The target was a plasmid-related protein from Salinisphaeraceae, possibly a single domain of it: MRTEEILVERYGAYLTLEQLADMLHREPQSLRTSLNQETNALAPLARLRRKIGRRMYFRAADVAAFMEGEHA

The starting binder was an antibody Fv: VH: QVQLVQSGAEVKKPGSSVKVSCRASGGNFKGSDVSWVRQAPGQGLEWMGGIIPVLDATHYAQKFQGRVTITADASTSTAYMELSSLRSEDTAVYYCARTVDDDDDYDESALYYLAYWGQGTLVTVSS VL: AIRMTQSPSSVSASVGDRVTITCRASQSVSSYLAWYQQKPGKAPKLLIYSASSLQSGVPSRFSGSGSGTDFTLTISSLQPEDFATYYCQQYFYYPKTFGPGTKVDIK

Co-folded model of the target and the binder:
């Protein structure tokens, strides 16, 4: 099963900050801080986030591609 | 103040389909998630699926995958749930329910509970 | 899917009694747990979100606690309008599953 399919099954097509933190085994506030730092390893994923009002989302496809690139 | 008004009760034959509407007034329809929850007579609440209208992102419980279609029309602030291949065990009250609105620009959690509920729509499936 | 259980399935109580309802998730849902009240013929009404946060307009006799897998709803002094069925729901994972409900009846 592809990484994206696993994420969609567990979290849906879009992950929230809390769900991304769960996947990465991070505390949500620590993750939020890392996503706001331009030099952080997570900066490529942070640039793909969707903000809708106060809500932050990450497409499962983008998360999967980021995770696969990190392992490659 | 968010209010959700659903379409009226329906009586359907087995094998047919039903489409229930849920019109929102007040709040920001695009910025909230809409869920559909059903309740058979004398039974508990069962989450069927939902949609995030601005993302056009739908999610379905496995039990209903292939029979349920959830859509939204932002221009009329209305969500729809269509259930096909109806059986007598699909007799239930169908509720739409919605998370709190989100219309602020700062980073915030998008994991929300069902704050607003429609009045329910009774769908009766009988021969 | 996350399995949700509730205990007891029903309870008979008198006005003024303290009522405690428990909810258990099959795996951790952190604090993303809500409690709903439902009266016959009516839509559910949100009582508690984030495990312990009281929804606006809900009386302070309702309280919630817990995190991870084990959660509790408490009614400190039961009132006549509290005779209803109570449901927990996790909203961290899809599908966003409900518990089977706990009916609180007049004794």

The site comprised helical residues, including R10, Y11, E18, Q19 and D22, loop residues G12 to Y14, T16, G53 and R54, and strand residues I52 and R55. Binder residues are marked VH or VL and numbered sequentially along each chain, while unmarked residues belong to the target. Each candidate was compared with the parent sequence, the best design up to that point. All structures and effects on binding were computational predictions, and none was measured.

## Candidate 1

VH H59Y, VH T99Q and VL Y32H were examined together. In CDR-H2, VH H59 had packed against G12 and hydrogen-bonded to the A13 backbone; VH T99 had grazed R55, and VL Y32 had rested on E18. Predicted binding was diminished. The new tyrosine bonded to the Y14 backbone instead and the new histidine to E18, while VH L111 left Q19. No single mutation could be blamed.

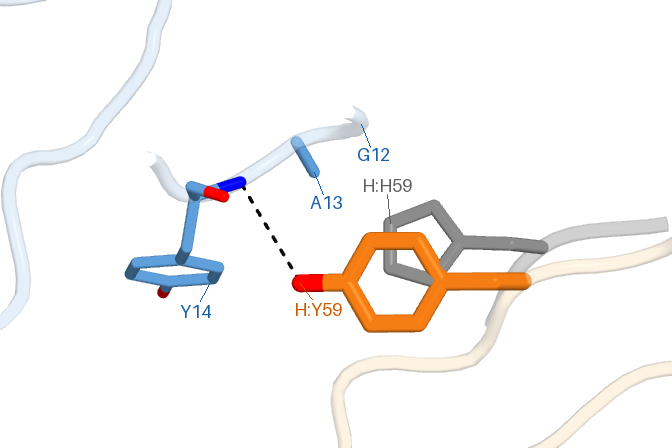
VH H59Y is shown near G12, A13 and Y14, with the old side chain gray, the new one orange and target residues blue. In every panel, a dashed line is a polar contact in that particular model; the description keeps to bonds found in a majority of the models.

## Candidate 2

VH D104S, at a CDR-H3 position that only brushed R54, had a neutral influence on predicted binding. Serine remained equally peripheral, suggesting that this charge mattered little in the parent's pose.

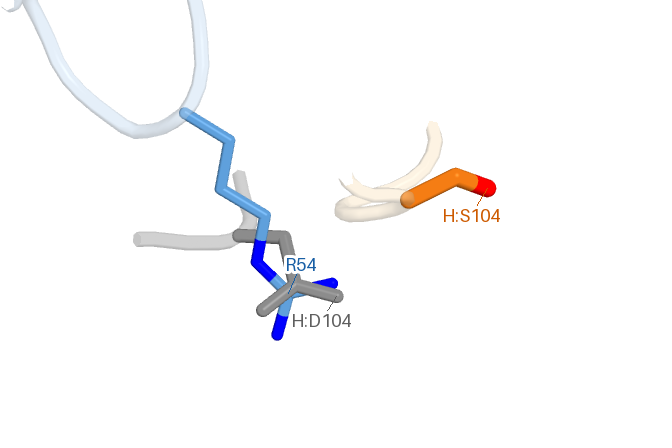
VH D104S is shown near R54, with the old binder laid onto the new pose.

## Candidate 3

VL Y91T replaced a CDR-L3 tyrosine that had no stable target contact. It was predicted to be beneficial and entered the parent sequence. Threonine made no stable contact either, but the pose shifted: VH Y106 formed a backbone hydrogen bond to R54, VH L111 met R55 while leaving Q19, and VH Y112 packed against T16. The smaller side chain may have allowed CDR-H3 to settle differently.

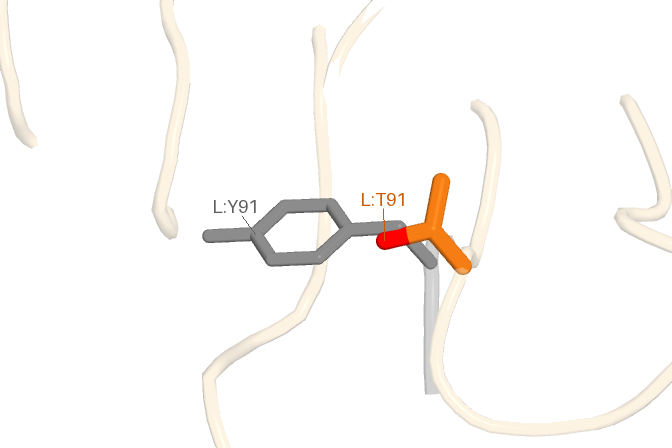
VL Y91T is shown, with no target residue close enough to draw.

## Candidate 4

VH Y106H was combined with VL Y93S and VL Y94S. VH Y106 had bonded to R54 through its backbone. VL Y93 had packed against R10 and Y11 and hydrogen-bonded to D22, while VL Y94 had covered Y11 and G12 and paired its backbone with that of R10. Modelled binding was diminished. These backbone bonds survived, but the serines lost the packing on Y11 and G12 and the bond to D22, plausibly because they were too small.

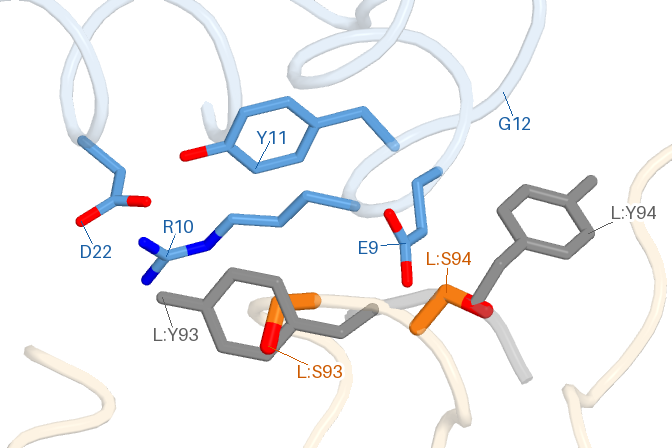
VL Y93S and VL Y94S are shown beside R10, Y11, G12 and D22.

## Candidate 5

VL Y93K, which changed only the tyrosine spanning R10, Y11 and D22, strongly disfavored binding in the prediction. Lysine formed a salt bridge with D22 but abandoned R10 and Y11, and the neighboring VL F92 and VL Y94 lost packing. An ion pair apparently could not replace the ring's broad contact.

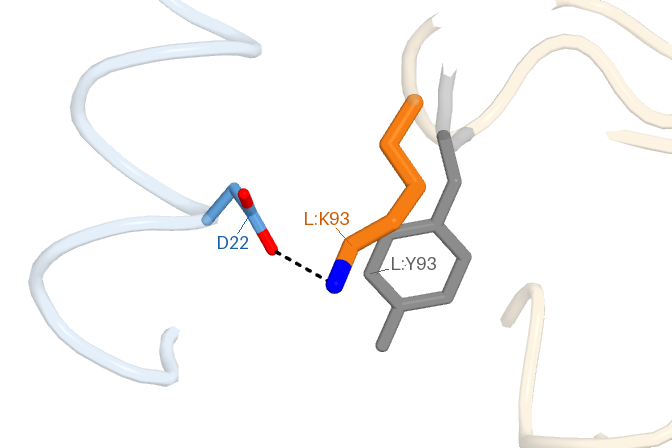
VL Y93K is shown near D22, with the old binder laid onto the new pose.

## Candidate 6

VH D101R reversed a CDR-H3 charge that had scarcely reached R54. It was predicted to be neutral. Arginine found no steady partner, and the pose shifted, with hydrogen bonds both gained and lost elsewhere. The position seemed to tolerate either charge.

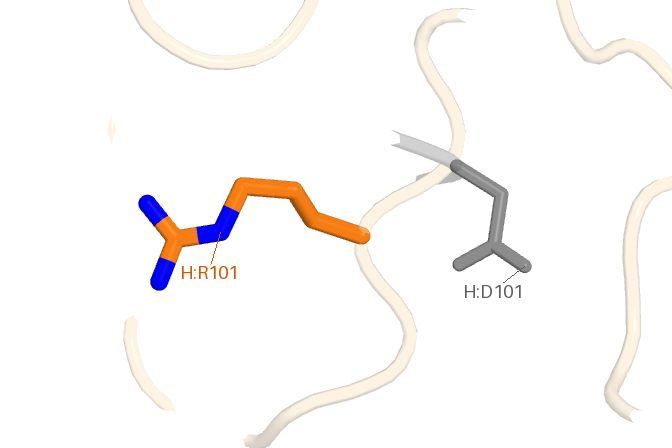
VH D101R is shown, with no target residue within drawing range.

## Candidate 7

VL Y93W placed a larger ring where tyrosine had touched R10, Y11 and D22. Computed binding was diminished. Tryptophan retained only the packing on Y11, so aromatic character alone appeared insufficient.

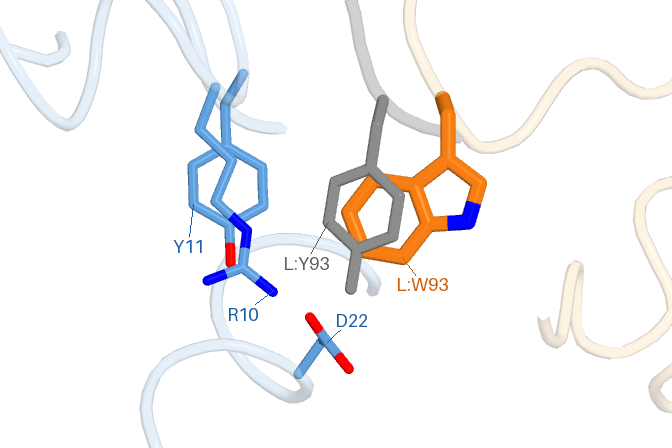
VL Y93W is shown with R10, Y11 and D22.

## Candidate 8

VH D33W, VH H59I and VH E108D altered, respectively, a salt bridge to R55, contacts with G12 and the A13 backbone, and packing against R54. The combination disfavored predicted binding. In a shifted pose, tryptophan lay against Y14, isoleucine kept only G12, and aspartate met T16. The lost polar interactions may have been costly, although their effects could not be separated.

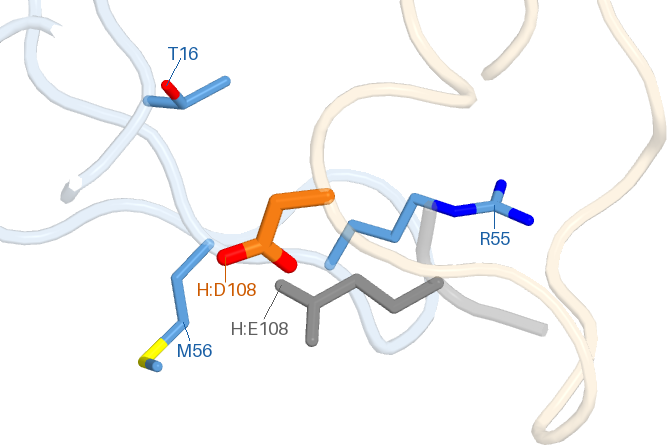
VH E108D is shown near T16 and R55, with the old binder laid onto the new pose.

## Candidate 9

VL Y93L exchanged the tyrosine contacting R10, Y11 and D22 for an aliphatic residue, and was predicted to be detrimental. Leucine still packed against R10 and Y11 but could not hydrogen-bond to D22, and the backbone bond from VL Y94 to R10 disappeared. Packing alone therefore seemed inadequate.

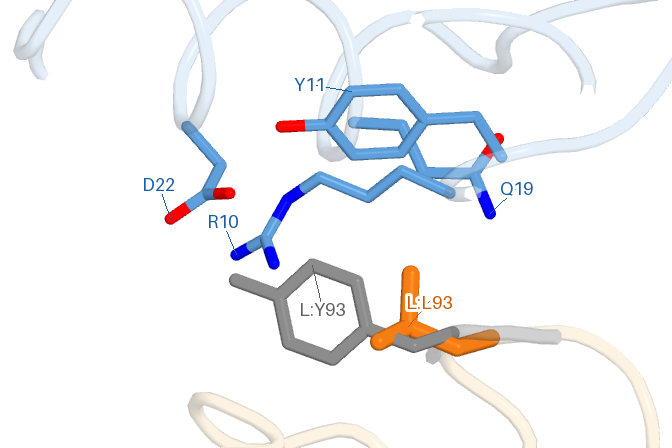
VL Y93L is shown among R10, Y11, Q19 and D22.

## Candidate 10

VL Y93P was examined at the same contact with R10, Y11 and D22. Expected binding was diminished. Proline merely grazed R10, and VL Y94 again lost its backbone bond. The short, constrained residue probably could not span this surface.

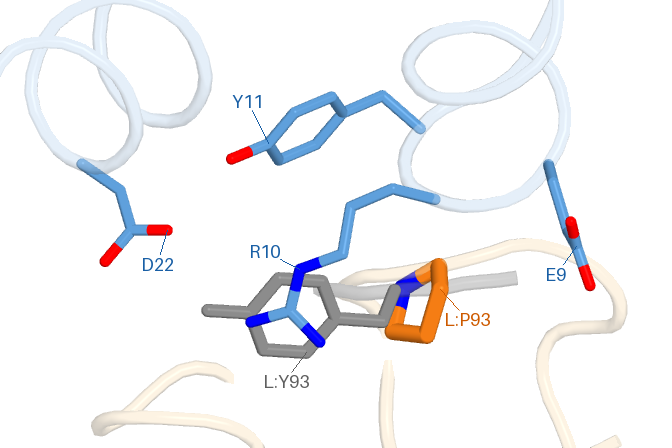
VL Y93P is shown with R10, Y11 and D22.

## Candidate 11

VL F92K replaced a CDR-L3 ring that had packed against E18, Q19 and D22, its backbone bonding to Q19. The mutation disfavored modelled binding. Lysine kept the backbone bond and formed a salt bridge with D22, but no longer packed against E18 or Q19. Despite its acidity, this helix face appeared to prefer a ring to a complementary charge.

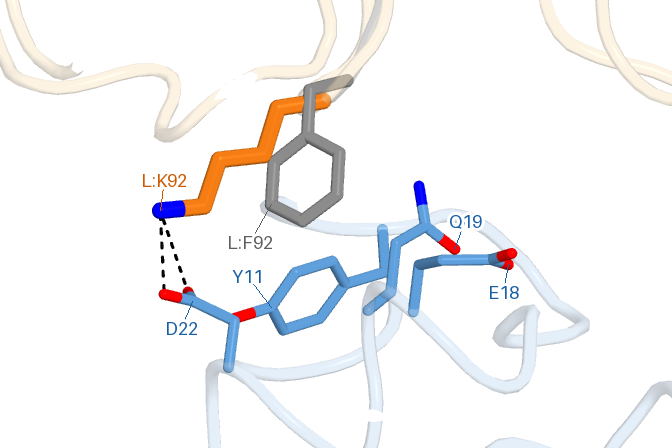
VL F92K is shown facing E18, Q19 and D22.

## Candidate 12

VH Y106F, VL Y93E and VL Y94N changed the residue whose backbone bonded to R54 and the tyrosines covering R10, Y11, G12 and D22. Together they were predicted to be detrimental. Glutamate formed a salt bridge with R10 and asparagine bonded to the Y11 backbone, but their contacts no longer included D22 or G12, and VL F92 left E18 and Q19. New polar bonds seemingly failed to offset the lost packing.

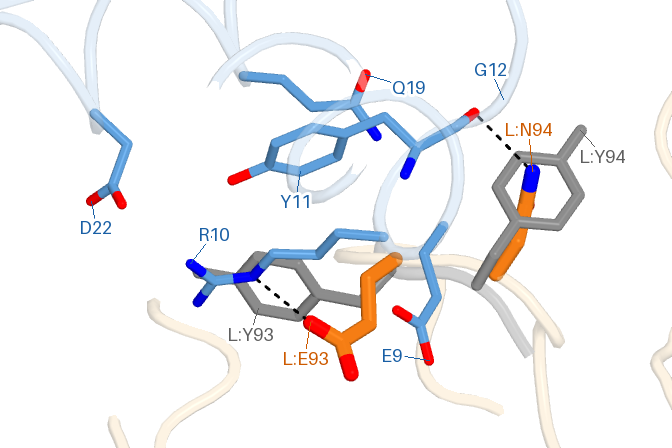
VL Y93E and VL Y94N are shown near R10, Y11, G12 and D22.

## Candidate 13

VH A57V, VH D102G and VH D107E were examined together. VH A57 had packed against Y14, VH D102 had formed salt bridges with R54 and R55, and VH D107 had skirted R54. Predicted binding was essentially unaffected. Valine added contact with A13, and although glycine forfeited the salt bridges, VH D104 and VH D105 engaged R54. Neighbors in this acidic loop may have compensated.

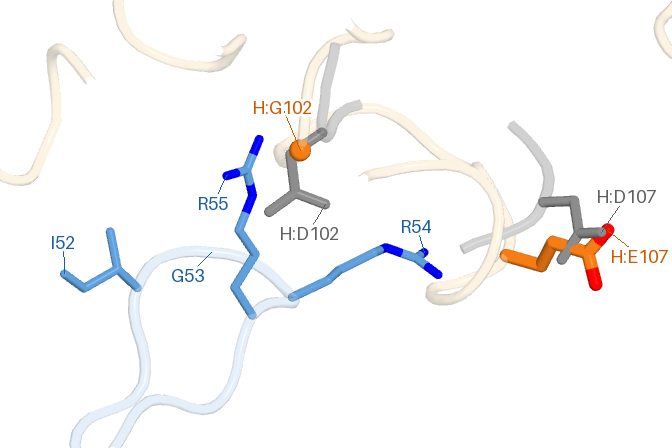
VH D102G and VH D107E are shown near G53, R54 and R55.

## Candidate 14

VH D103Y, at a residue whose backbone had bonded to R54, had a neutral influence on computed binding. Tyrosine packed against G53, and VH D102 took up a backbone bond to R54, again suggesting interchangeable roles within the loop.

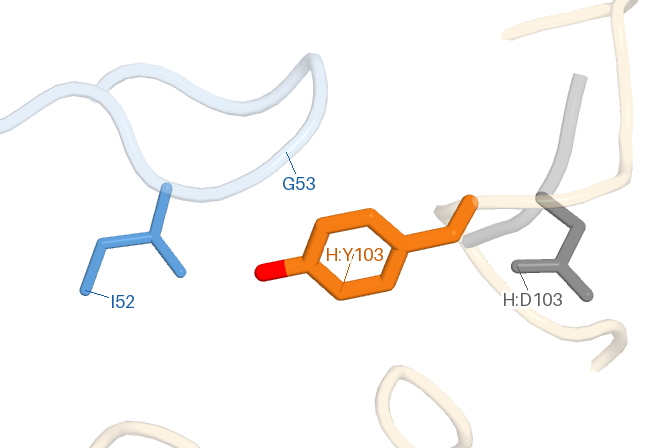
VH D103Y is shown beside I52 and G53.

## Candidate 15

VH A110D changed a CDR-H3 alanine that by then had no stable target contact. It was predicted to be beneficial and was carried forward. Aspartate also lacked a stable contact, but VH Y112 gained hydrogen bonds to T16 and E18 as VL Y32 released E18. The effect was presumably indirect, and the contacts did not fully explain it.

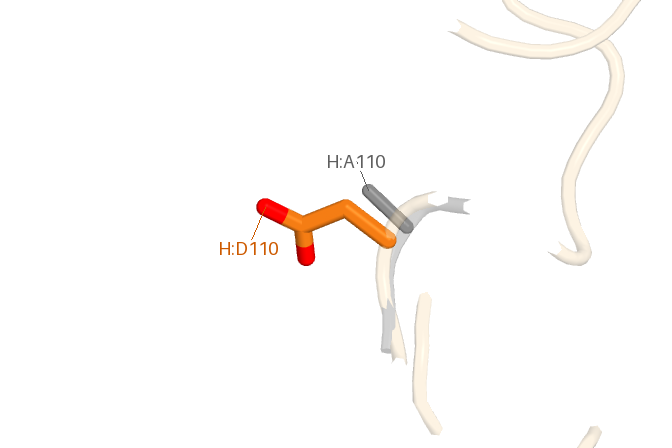
VH A110D is shown with the old binder laid onto the new pose and no target residue close enough to draw.

## Candidate 16

VH G31Y, VH Y106S and VH L111P were introduced together. In CDR-H1, VH G31 had bonded to R55 through its backbone; VH Y106 now only grazed R54, and VH L111 packed against R55. Predicted binding was enhanced, and all three joined the parent sequence.

In the shifted pose, the new tyrosine covered I52 and G53, serine had no steady contact, and proline packed against T16 and R55 with a backbone bond to R55. VL Y32 engaged T16 and E18, while CDR-H2 lost some packing. Added aromatic contact and a stiffer CDR-H3 may have helped, but neither was tested alone.

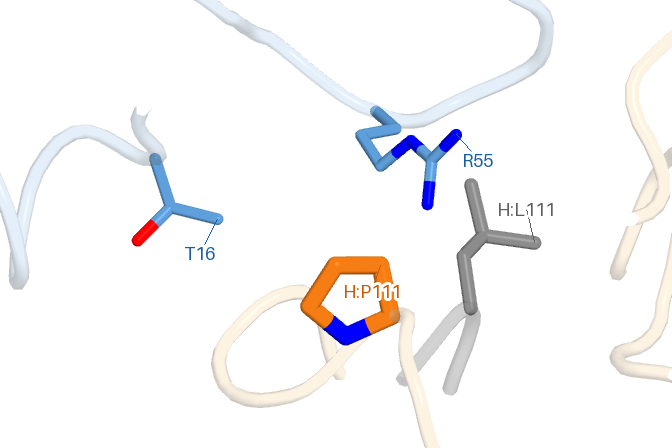
VH L111P is shown against T16 and R55, with the old binder laid onto the new pose.

## Candidate 17

VH L55P, at a CDR-H2 residue resting on Y14, had a neutral influence on predicted binding. Proline preserved the contact, suggesting that either nonpolar side chain sufficed, and the parent sequence was retained.

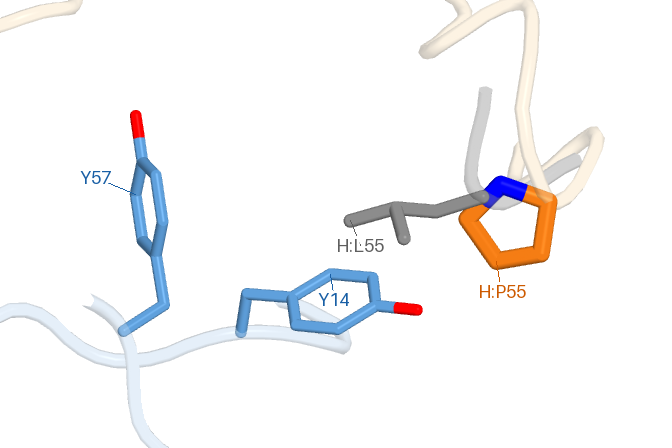
VH L55P is shown near Y14 and Y57.

## Final design and preferences of the target

Candidate 16 was the best overall, carrying VL Y91T, VH A110D, VH G31Y, VH Y106S and VH L111P. It was predicted to bind far better than the starting Fv, with a confidently modelled interface.

Its sequence was: VH: QVQLVQSGAEVKKPGSSVKVSCRASGGNFKYSDVSWVRQAPGQGLEWMGGIIPVLDATHYAQKFQGRVTITADASTSTAYMELSSLRSEDTAVYYCARTVDDDDDSDESDPYYLAYWGQGTLVTVSS VL: AIRMTQSPSSVSASVGDRVTITCRASQSVSSYLAWYQQKPGKAPKLLIYSASSLQSGVPSRFSGSGSGTDFTLTISSLQPEDFATYYCQQTFYYPKTFGPGTKVDIK

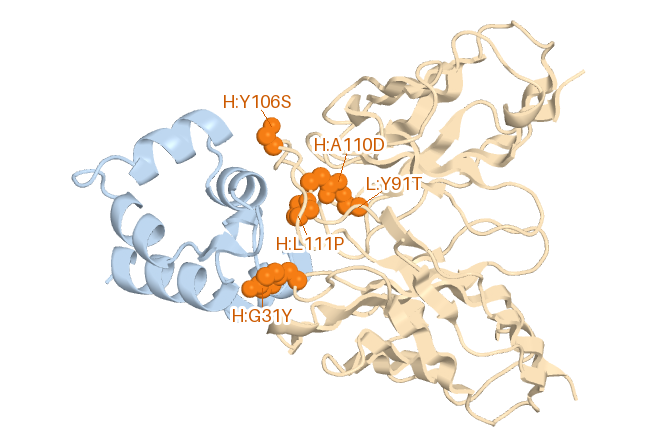
The final complex is shown with the target pale blue, the binder pale orange and side chains that differ from the start as orange spheres.

The predictions favored an aromatic CDR-L3 against the target's helical residues: phenylalanine at VL 92 over E18, Q19 and D22, and tyrosine at VL 93, which combined packing on R10 and Y11 with a hydrogen bond to D22. VL Y94 covered Y11 and G12, although it was never mutated alone. A smaller residue was preferred at VL 91 and aspartate at VH 110, both apparently acting indirectly.

The best model also placed VH Y31 on I52 and G53, VH P111 on T16 and R55, and VH Y112 and VL Y32 around T16, E18 and Q19. Y14 accepted leucine or proline at VH 55, and R54 was met by an acidic CDR-H3 whose individual charges appeared replaceable. The clearest change to avoid was trading a CDR-L3 ring at VL 92 or VL 93 for a salt bridge, above all with lysine at VL 93.